# Substitutions in a minibinder against the ferrioxamine B receptor

The target is the ferrioxamine B receptor from Gammaproteobacteria.

Target sequence: MYRINQTNIATKEEPTDPYRSIGEIESKGVELEAISHLSDSVRLQAAYTYTDIRYKKSSPQEQGKRAVYAPRNQASAWLSYDVKSGLLEGLTLGSGIRYVNGVTSDRLNTHTLPSYTLVDMVVGYDLSSIGLNGLSAQLNVNNLTDKRYVAACNSLSYCYFGAERSIVGSVSWAF

Starting binder: NSEREERREKIREVIKAIKELMDEIKELKKGNGSGEFDQIFNLILDSFLSALEAMVELLKEMLKQ

The predicted pose of the binder on its target:
């Protein structure tokens, strides 16, 4: 049995609770991750996950169908830039994308939910570089483009919308 | 007051430097093609531009104080 993430190349997962509606689920997948330090200031981080989770021992209609809440493909990339010298020393930028597809609408796989791509960002500045010692500001935005998407469905009649754009800003002052 | 005005002038210089960085990012976008990889890269660059605009606005608010 593999670790919780079921990721290391392929695995079978046996349900431990045969509580009426639960049979056996089989999980297979691949995970890839790369981190590159493009310079002292620039870092690129990318990840890809392929996941195939299916009902194996279940009702006749569900057997062999893809499990709900289980994306088939997930990809992300994050680019960060930290200014190390000059007037903008202390400036930090980060932005990335998250892509998801292959989520089924129901246990019978009637539909595949539309794919979506989300964009996130962060900016921070430590203003010590301009004589404002101890002062810093940061802004984090998730779902910058305010993409409207369905994240998952339990059934055709019960779906969850993804989180809308969220913006969190902070200013801190350490004496 | 001399110290306060010196800090305000440094903030103005940082705003100018950030706007210059934003201009460089815009020029980088112009050099990109129209392929799918270029489109993804342009989304990231647009995110950087949005982040820098937000920081400029924050710094402008600090100048009011």
């Amino acid at each position: 049995m593999y670790r919780i993430n079921q990721t290391n190349i392929a695995t079978k997962e046996e349900p431990t609770d045969p509580y009426r509606s639960i049979g056996e689920i089989e999980s297979k997948g691949v995970e890839l991750e790369a981190i590159s330090h493009l310079s002292d200031s620039v870092r690129l981080q990318a990840a890809y996950t392929y996941t195939d989770i299916r009902y194996k021992k279940s009702s006749p209609q569900e057997q062999g169908k893809r499990a709900v809440y289980a994306p088939r493909n997930q990809a992300s990339a994050w680019l960060s830039y930290d200014v190390k010298s000059g007037l903008l020393e202390g400036l930090t930028l980060g932005s990335g994308i998250r892509y998801v597809n292959g989520v089924t609408s129901d246990r019978l796989n009637t539909h595949t939910l539309p794919s979506y791509t989300l964009v996130d960002m962060v900016v921070g500045y430590d203003l010590s570089s301009i004589g404002l010692n101890g002062l810093s500001a940061q802004l984090n935005v998730n779902n910058l483009t305010d993409k409207r998407y369905v994240a998952a469905c339990n059934s055709l009649s019960y779906c969850y919308f993804g989180a809308e754009r969220s913006i969190v800003g902070s200013v801190s002052w350490a004496f | 007051n001399s110290e306060r005005e010196e800090r305000r002038e440094k903030i103005r210089e940082v705003i100018k430097a950030i706007k210059e960085l934003m201009d460089e990012i815009k020029e980088l976008k112009k050099g990109n093609g129209s392929g799918e990889f270029d489109q993804i890269f342009n989304l990231i660059l647009d995110s950087f531009l949005s982040a820098l605009e937000a920081m400029v606005e924050l710094l402008k608010e600090m100048l009011k104080q």

Every structure and binding outcome described here is computed, not measured.

## Glutamate in place of Ile44

What does a negative charge do at position 44? In the starting design, our first baseline, Ile44 sits on the binder's second helix and grazes target Ser95.

Predicted binding is sharply reduced, and the mutant has no reliable placement on the target. This spot may be too nonpolar for a charge.

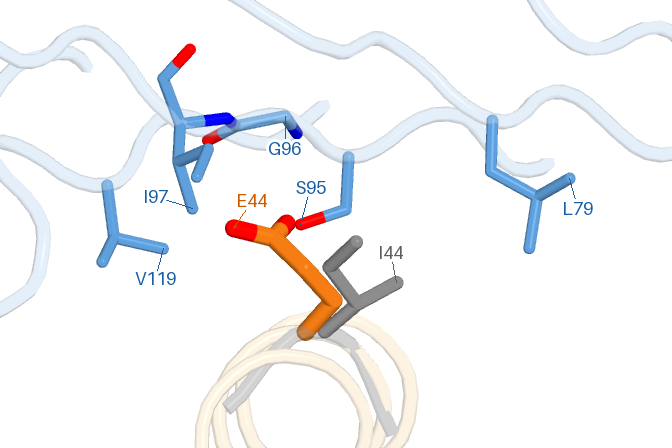
Glutamate (orange) in place of Ile44 (gray), overlaid on the baseline pose near target Ser95, Ile97 and Val119 (blue). In every panel, a dashed line is a polar contact in that particular model; the discussion ignores those that don't recur across predictions.

## Alanine in place of Leu52

How does a shorter side chain fare at position 52? The binder's Leu52, on the second helix, rests against target Leu93.

The substitution is expected to reduce affinity greatly. No dependable binding arrangement emerges, perhaps because alanine cannot reach far enough to maintain the hydrophobic contact.

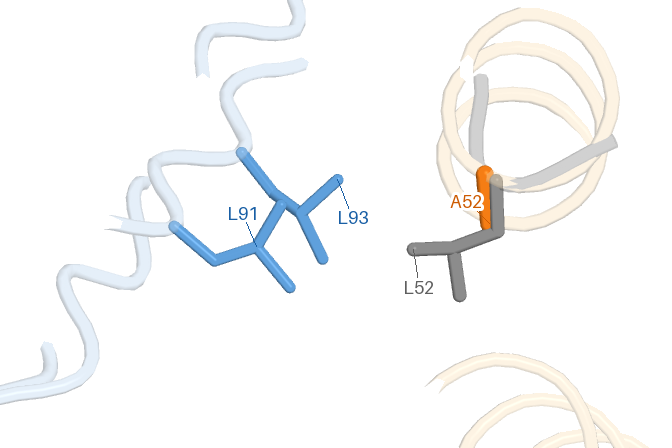
Alanine in place of Leu52, overlaid on the baseline pose beside target Leu91 and Leu93.

## Glutamate in place of Leu52

What if the same leucine, next to target Leu93, becomes acidic?

Predicted binding is reduced, though less than with alanine, and the binder's placement is uncertain. Glutamate retains some bulk, but its charge probably suits the target's leucine poorly.

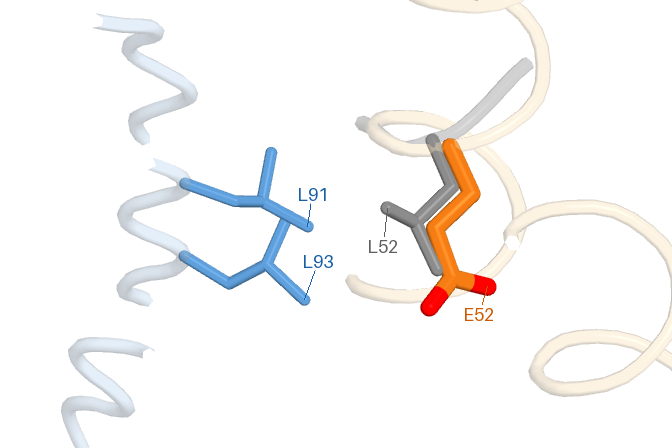
Glutamate in place of Leu52, with target Leu91 and Leu93.

## Tyrosine in place of Ile44

How does an aromatic ring compare with the isoleucine that brushes target Ser95?

Tyrosine is expected to reduce affinity. With no trustworthy pose to inspect, one guess is that its broad, polar-tipped ring fits less well than a compact aliphatic group.

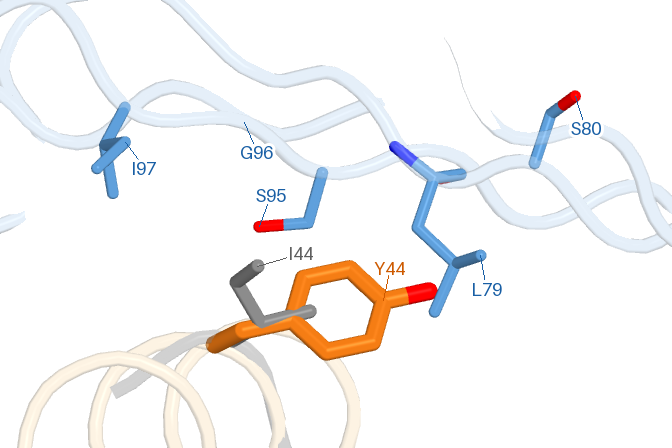
Tyrosine in place of Ile44, overlaid on the baseline pose near target Leu79, Ser95 and Ile97.

## Leucine in place of Ser47

What comes of adding hydrophobic bulk at position 47? Ser47, on the binder's second helix, lies against target Leu144.

Predicted binding falls steeply, and the mutant cannot be placed with confidence. Pairing two leucines is chemically reasonable, but there may be room here only for a small residue.

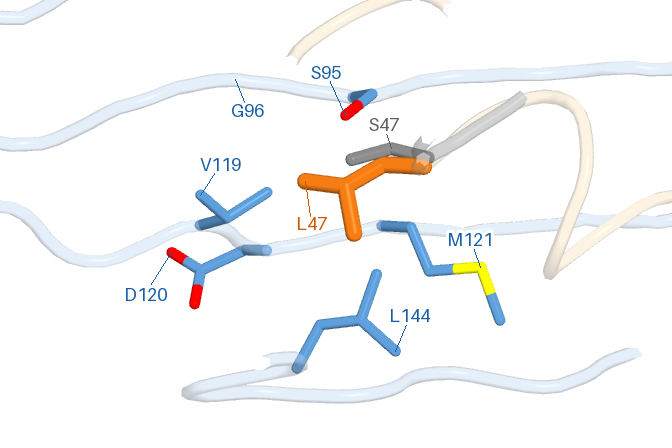
Leucine in place of Ser47, overlaid on the baseline pose near target Val119, Met121 and Leu144.

## Tyrosine in place of Phe48, glutamate in place of Leu58

What happens when two second-helix residues become more polar? Phe48 covers target Leu93, Gly94 and Ser95, while Leu58 just reaches target Ala137.

Together they are expected to reduce affinity, and the new contacts are uncertain. Either polar group could be costly to bury, but their effects cannot be separated.

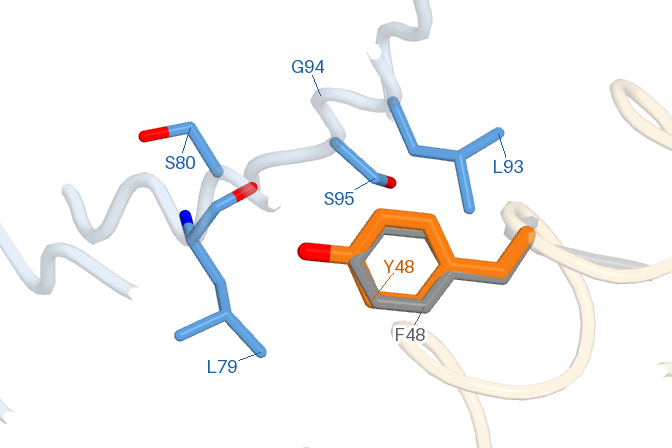
Tyrosine in place of Phe48, overlaid on the baseline pose by target Leu93, Gly94 and Ser95.

## Arginine in place of Ile44

How does a positive charge fare where Ile44 skims target Ser95?

Predicted binding is greatly reduced, again without a credible pose. Both charges do worse than tyrosine, which suggests that this lightly engaged position prefers a nonpolar side chain.

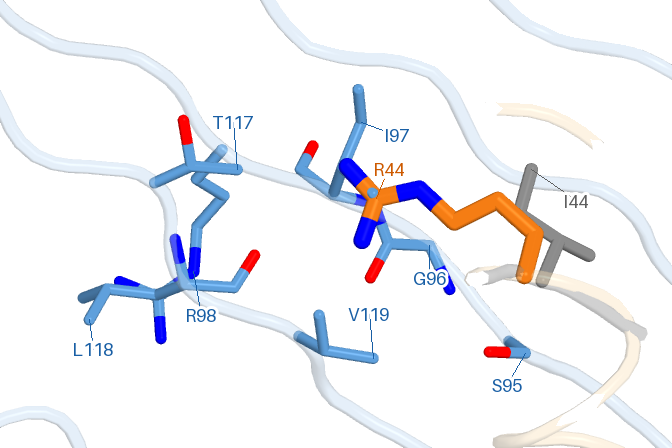
Arginine in place of Ile44, overlaid on the baseline pose near target Ser95, Ile97 and Val119.

## Isoleucine in place of Met62

What does a branched side chain do near the end of the second helix? There, Met62 leans on target Leu135.

Predicted binding is improved, and this mutant becomes the baseline. Ile62 lightly contacts target Leu132 and Leu135, while binder Glu13 gains a contact with target Leu87. A less flexible hydrophobic residue may help the binder settle differently.

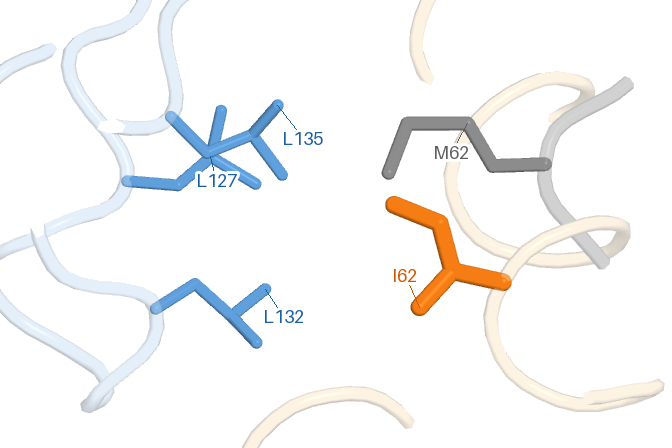
Isoleucine in place of Met62, with target Leu127, Leu132 and Leu135.

## Methionine in place of Arg7, isoleucine in place of Leu52

What follows from changing both helices at once? Arg7, on the first, meets target Leu132, and Leu52 now sits against target Leu91.

A large loss of affinity is predicted, with no reliable pose. The earlier sensitivity of position 52 makes isoleucine a suspect, but losing Arg7 could also matter.

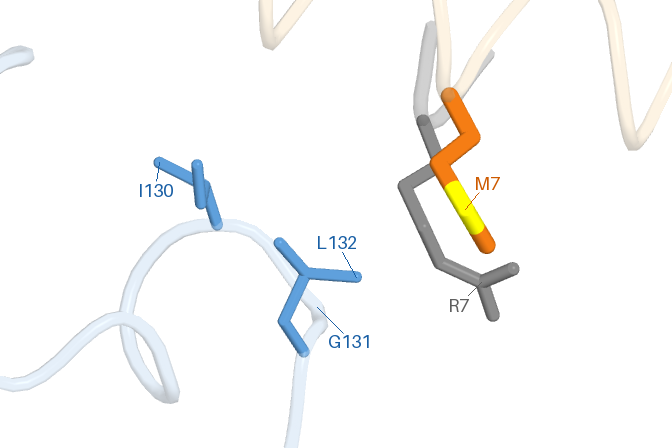
Methionine in place of Arg7, overlaid on the baseline pose near target Ile130, Gly131 and Leu132.

## Arginine in place of Lys10, valine in place of Ala51

How do two conservative enlargements play out? Lys10, on the first helix, touches target Ile130, and Ala51, on the second, faces target Val123 and Leu139.

Predicted binding is reduced. Both positions keep their partners, and Arg10 adds a hydrogen bond to the backbone of target Ile130. However, binder Arg7, Val14 and Met55 lose contact with target Leu132, Leu87 and Ala137, respectively. Extra bulk at either site may shift the helices.

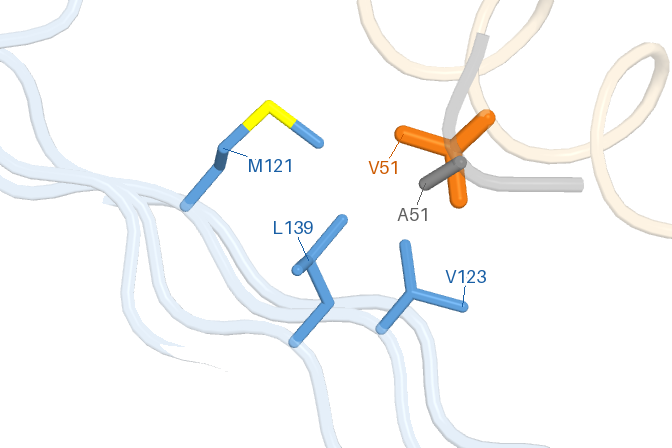
Valine in place of Ala51, with target Met121, Val123 and Leu139.

## Isoleucine in place of Leu58

What does swapping isomers do at position 58? The binder's Leu58 makes glancing contact with target Ala137 and Val171.

The swap is expected to reduce affinity. Ile58 holds no consistent contact, and binder Ala17 parts from target Leu87. Size and hydrophobicity hardly change, so the detailed fit is probably responsible.

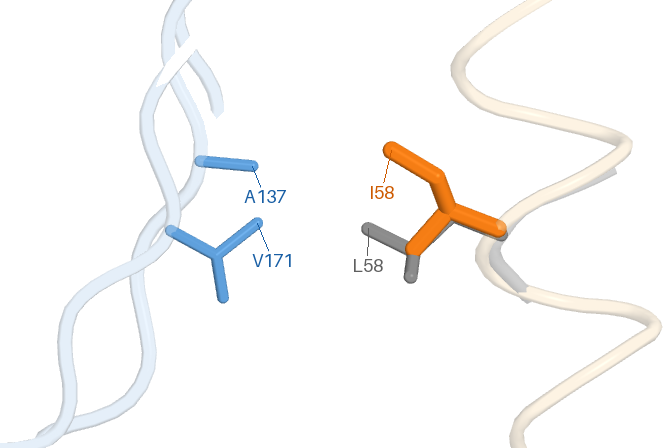
Isoleucine in place of Leu58, with target Ala137 and Val171.

## Asparagine in place of Ser47

How does a larger polar residue compare with Ser47, which now nestles against target Met121 and Leu144?

Predicted binding drops sharply, leaving the pose unresolved. Polar asparagine and nonpolar leucine fare similarly, pointing to size as the likely limit.

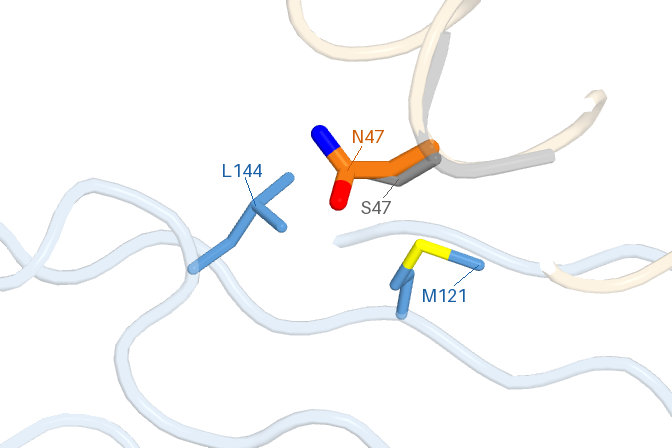
Asparagine in place of Ser47, with target Met121 and Leu144.

## Isoleucine in place of Met55

What is the effect of branching at position 55? On the second helix, Met55 contacts target Tyr125 and Ala137.

The substitution is expected to enhance affinity and joins Ile62 in the baseline. Ile55 keeps only the contact with target Tyr125, so the contacts alone do not explain the gain. Isoleucine may have less freedom to lose on binding.

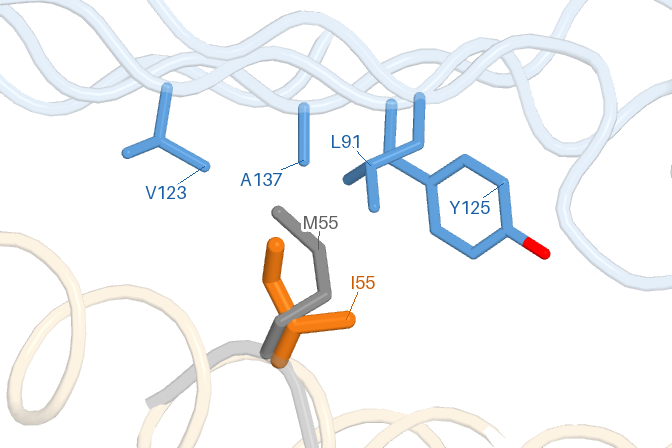
Isoleucine in place of Met55, with target Val123, Tyr125 and Ala137.

## Glycine in place of Ala51

What happens without the methyl group that Ala51 presents to target Val123 and Leu139?

Predicted binding is improved, so Gly51 is carried forward. It only grazes those residues, while binder Leu59 gains contact with target Tyr125 and binder Ile62 settles against target Leu132. Glycine usually destabilizes helices, but here it may allow a closer approach.

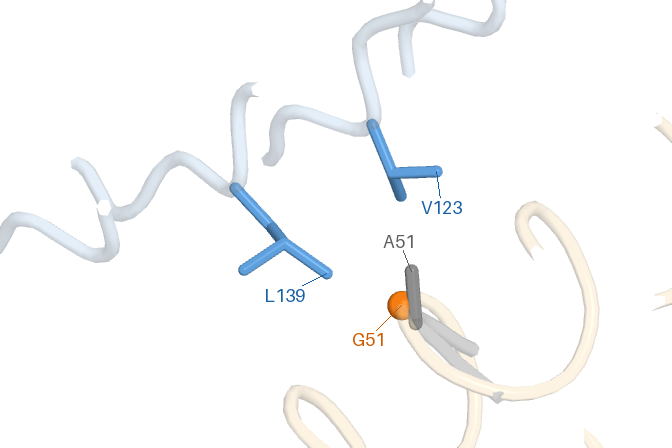
Glycine in place of Ala51, with target Val123 and Leu139.

## Phenylalanine in place of Leu43, tyrosine in place of Phe48

What do an extra ring and a hydroxyl do on the second helix? Leu43 contacts target Leu144 and Thr145, and Phe48 now spans target Leu93, Gly94, Met121 and Val123.

The pair is expected to reduce affinity. Those contacts persist, and Tyr48 adds hydrogen bonds to target Ser95 and the backbone of target Gly94, so the contacts leave the loss unexplained. The bonds may not repay stripping water from the hydroxyl, or Phe43 may fit less well.

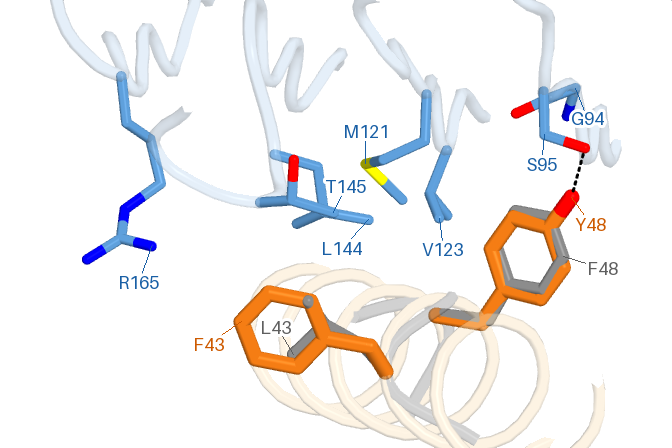
Phenylalanine in place of Leu43 and tyrosine in place of Phe48, with target Gly94, Ser95, Leu144 and Thr145.

## Phenylalanine in place of both Ile18 and Ala54

How does the binder respond to a new ring on each helix? Ile18, on the first, touches target Leu88, while Ala54, on the second, has no lasting target partner.

Predicted binding is improved, and both substitutions enter the baseline. Phe18 reaches target Leu88, Leu91 and Tyr125, and Phe54 lies over target Gln138, Gly169 and Ser170. Binder Leu21 also engages target Leu88, and binder Leu58 meets target Leu127 and Val171.

In exchange, binder Arg7 leaves target Leu132, and binder Lys10 loses both its contact with target Ile130 and its hydrogen bond to the backbone of target Ser129. Broader packing probably outweighs these losses, though neither ring can be credited alone.

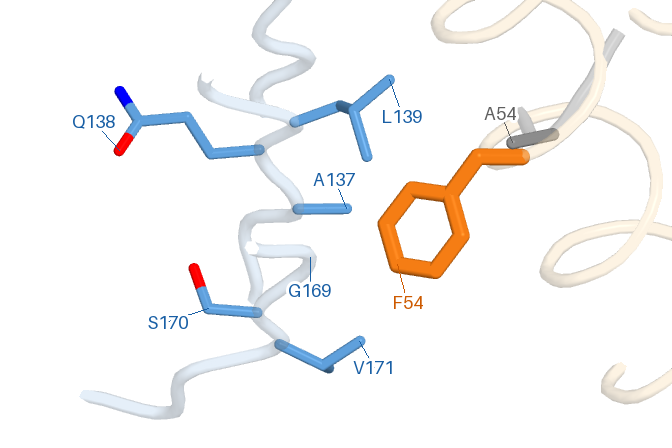
Phenylalanine in place of Ala54, with target Gln138, Gly169 and Ser170.

## Valine in place of Leu58

What does shortening Leu58 do, now that it rests on target Leu127 and Val171?

Predicted binding is essentially unchanged, and the baseline keeps leucine. Val58 contacts target Ala137 and Val171, while binder Leu52 and Phe54 pick up target Val123 and Leu139, respectively. These adjustments may offset the shorter reach.

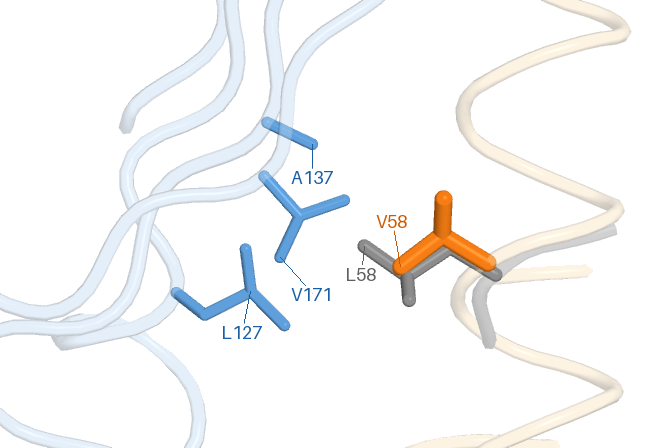
Valine in place of Leu58, with target Leu127, Ala137 and Val171.

## The resulting design and what the target wants

The best design carries Phe18, Gly51, Phe54, Ile55 and Ile62. Its predicted binding is greatly improved over the start, and its interface is modelled with confidence.

Final binder: NSEREERREKIREVIKAFKELMDEIKELKKGNGSGEFDQIFNLILDSFLSGLEFIVELLKEILKQ

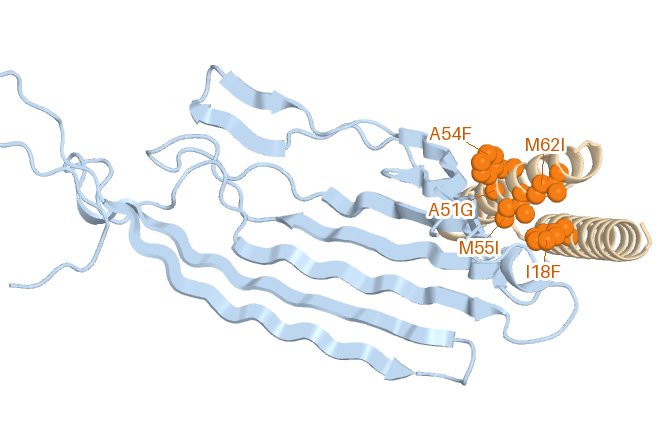
The final complex, with the target pale blue, the binder pale orange and the substituted side chains as orange spheres.

The predictions favor a largely hydrophobic second helix laid across the target's strands and adjoining loops. At one end, binder Leu43 and Ile44 meet target Leu144, and binder Phe48 covers target Leu93, Gly94, Met121 and Val123. Further along, aliphatic side chains suit the surface: binder Leu52 on target Leu91, Ile55 and Leu59 on target Tyr125, leucine or valine at 58 on target Val171, and Ile62 on target Leu132.

The first helix adds Ala17, Phe18 and Leu21 around target Leu88. Phenylalanines at binder positions 18 and 54 are favored as a pair, whereas positions 47 and 51 do best with small residues, serine and glycine.

The predictions argue against charge or tyrosine at binder position 44, alanine or glutamate at 52, extra bulk at 47 and isoleucine at 58. Tyrosine at 48, tested only alongside other substitutions, accompanies reduced predicted binding both times. On this surface, well-fitted nonpolar packing appears to count for more than added hydrogen bonds.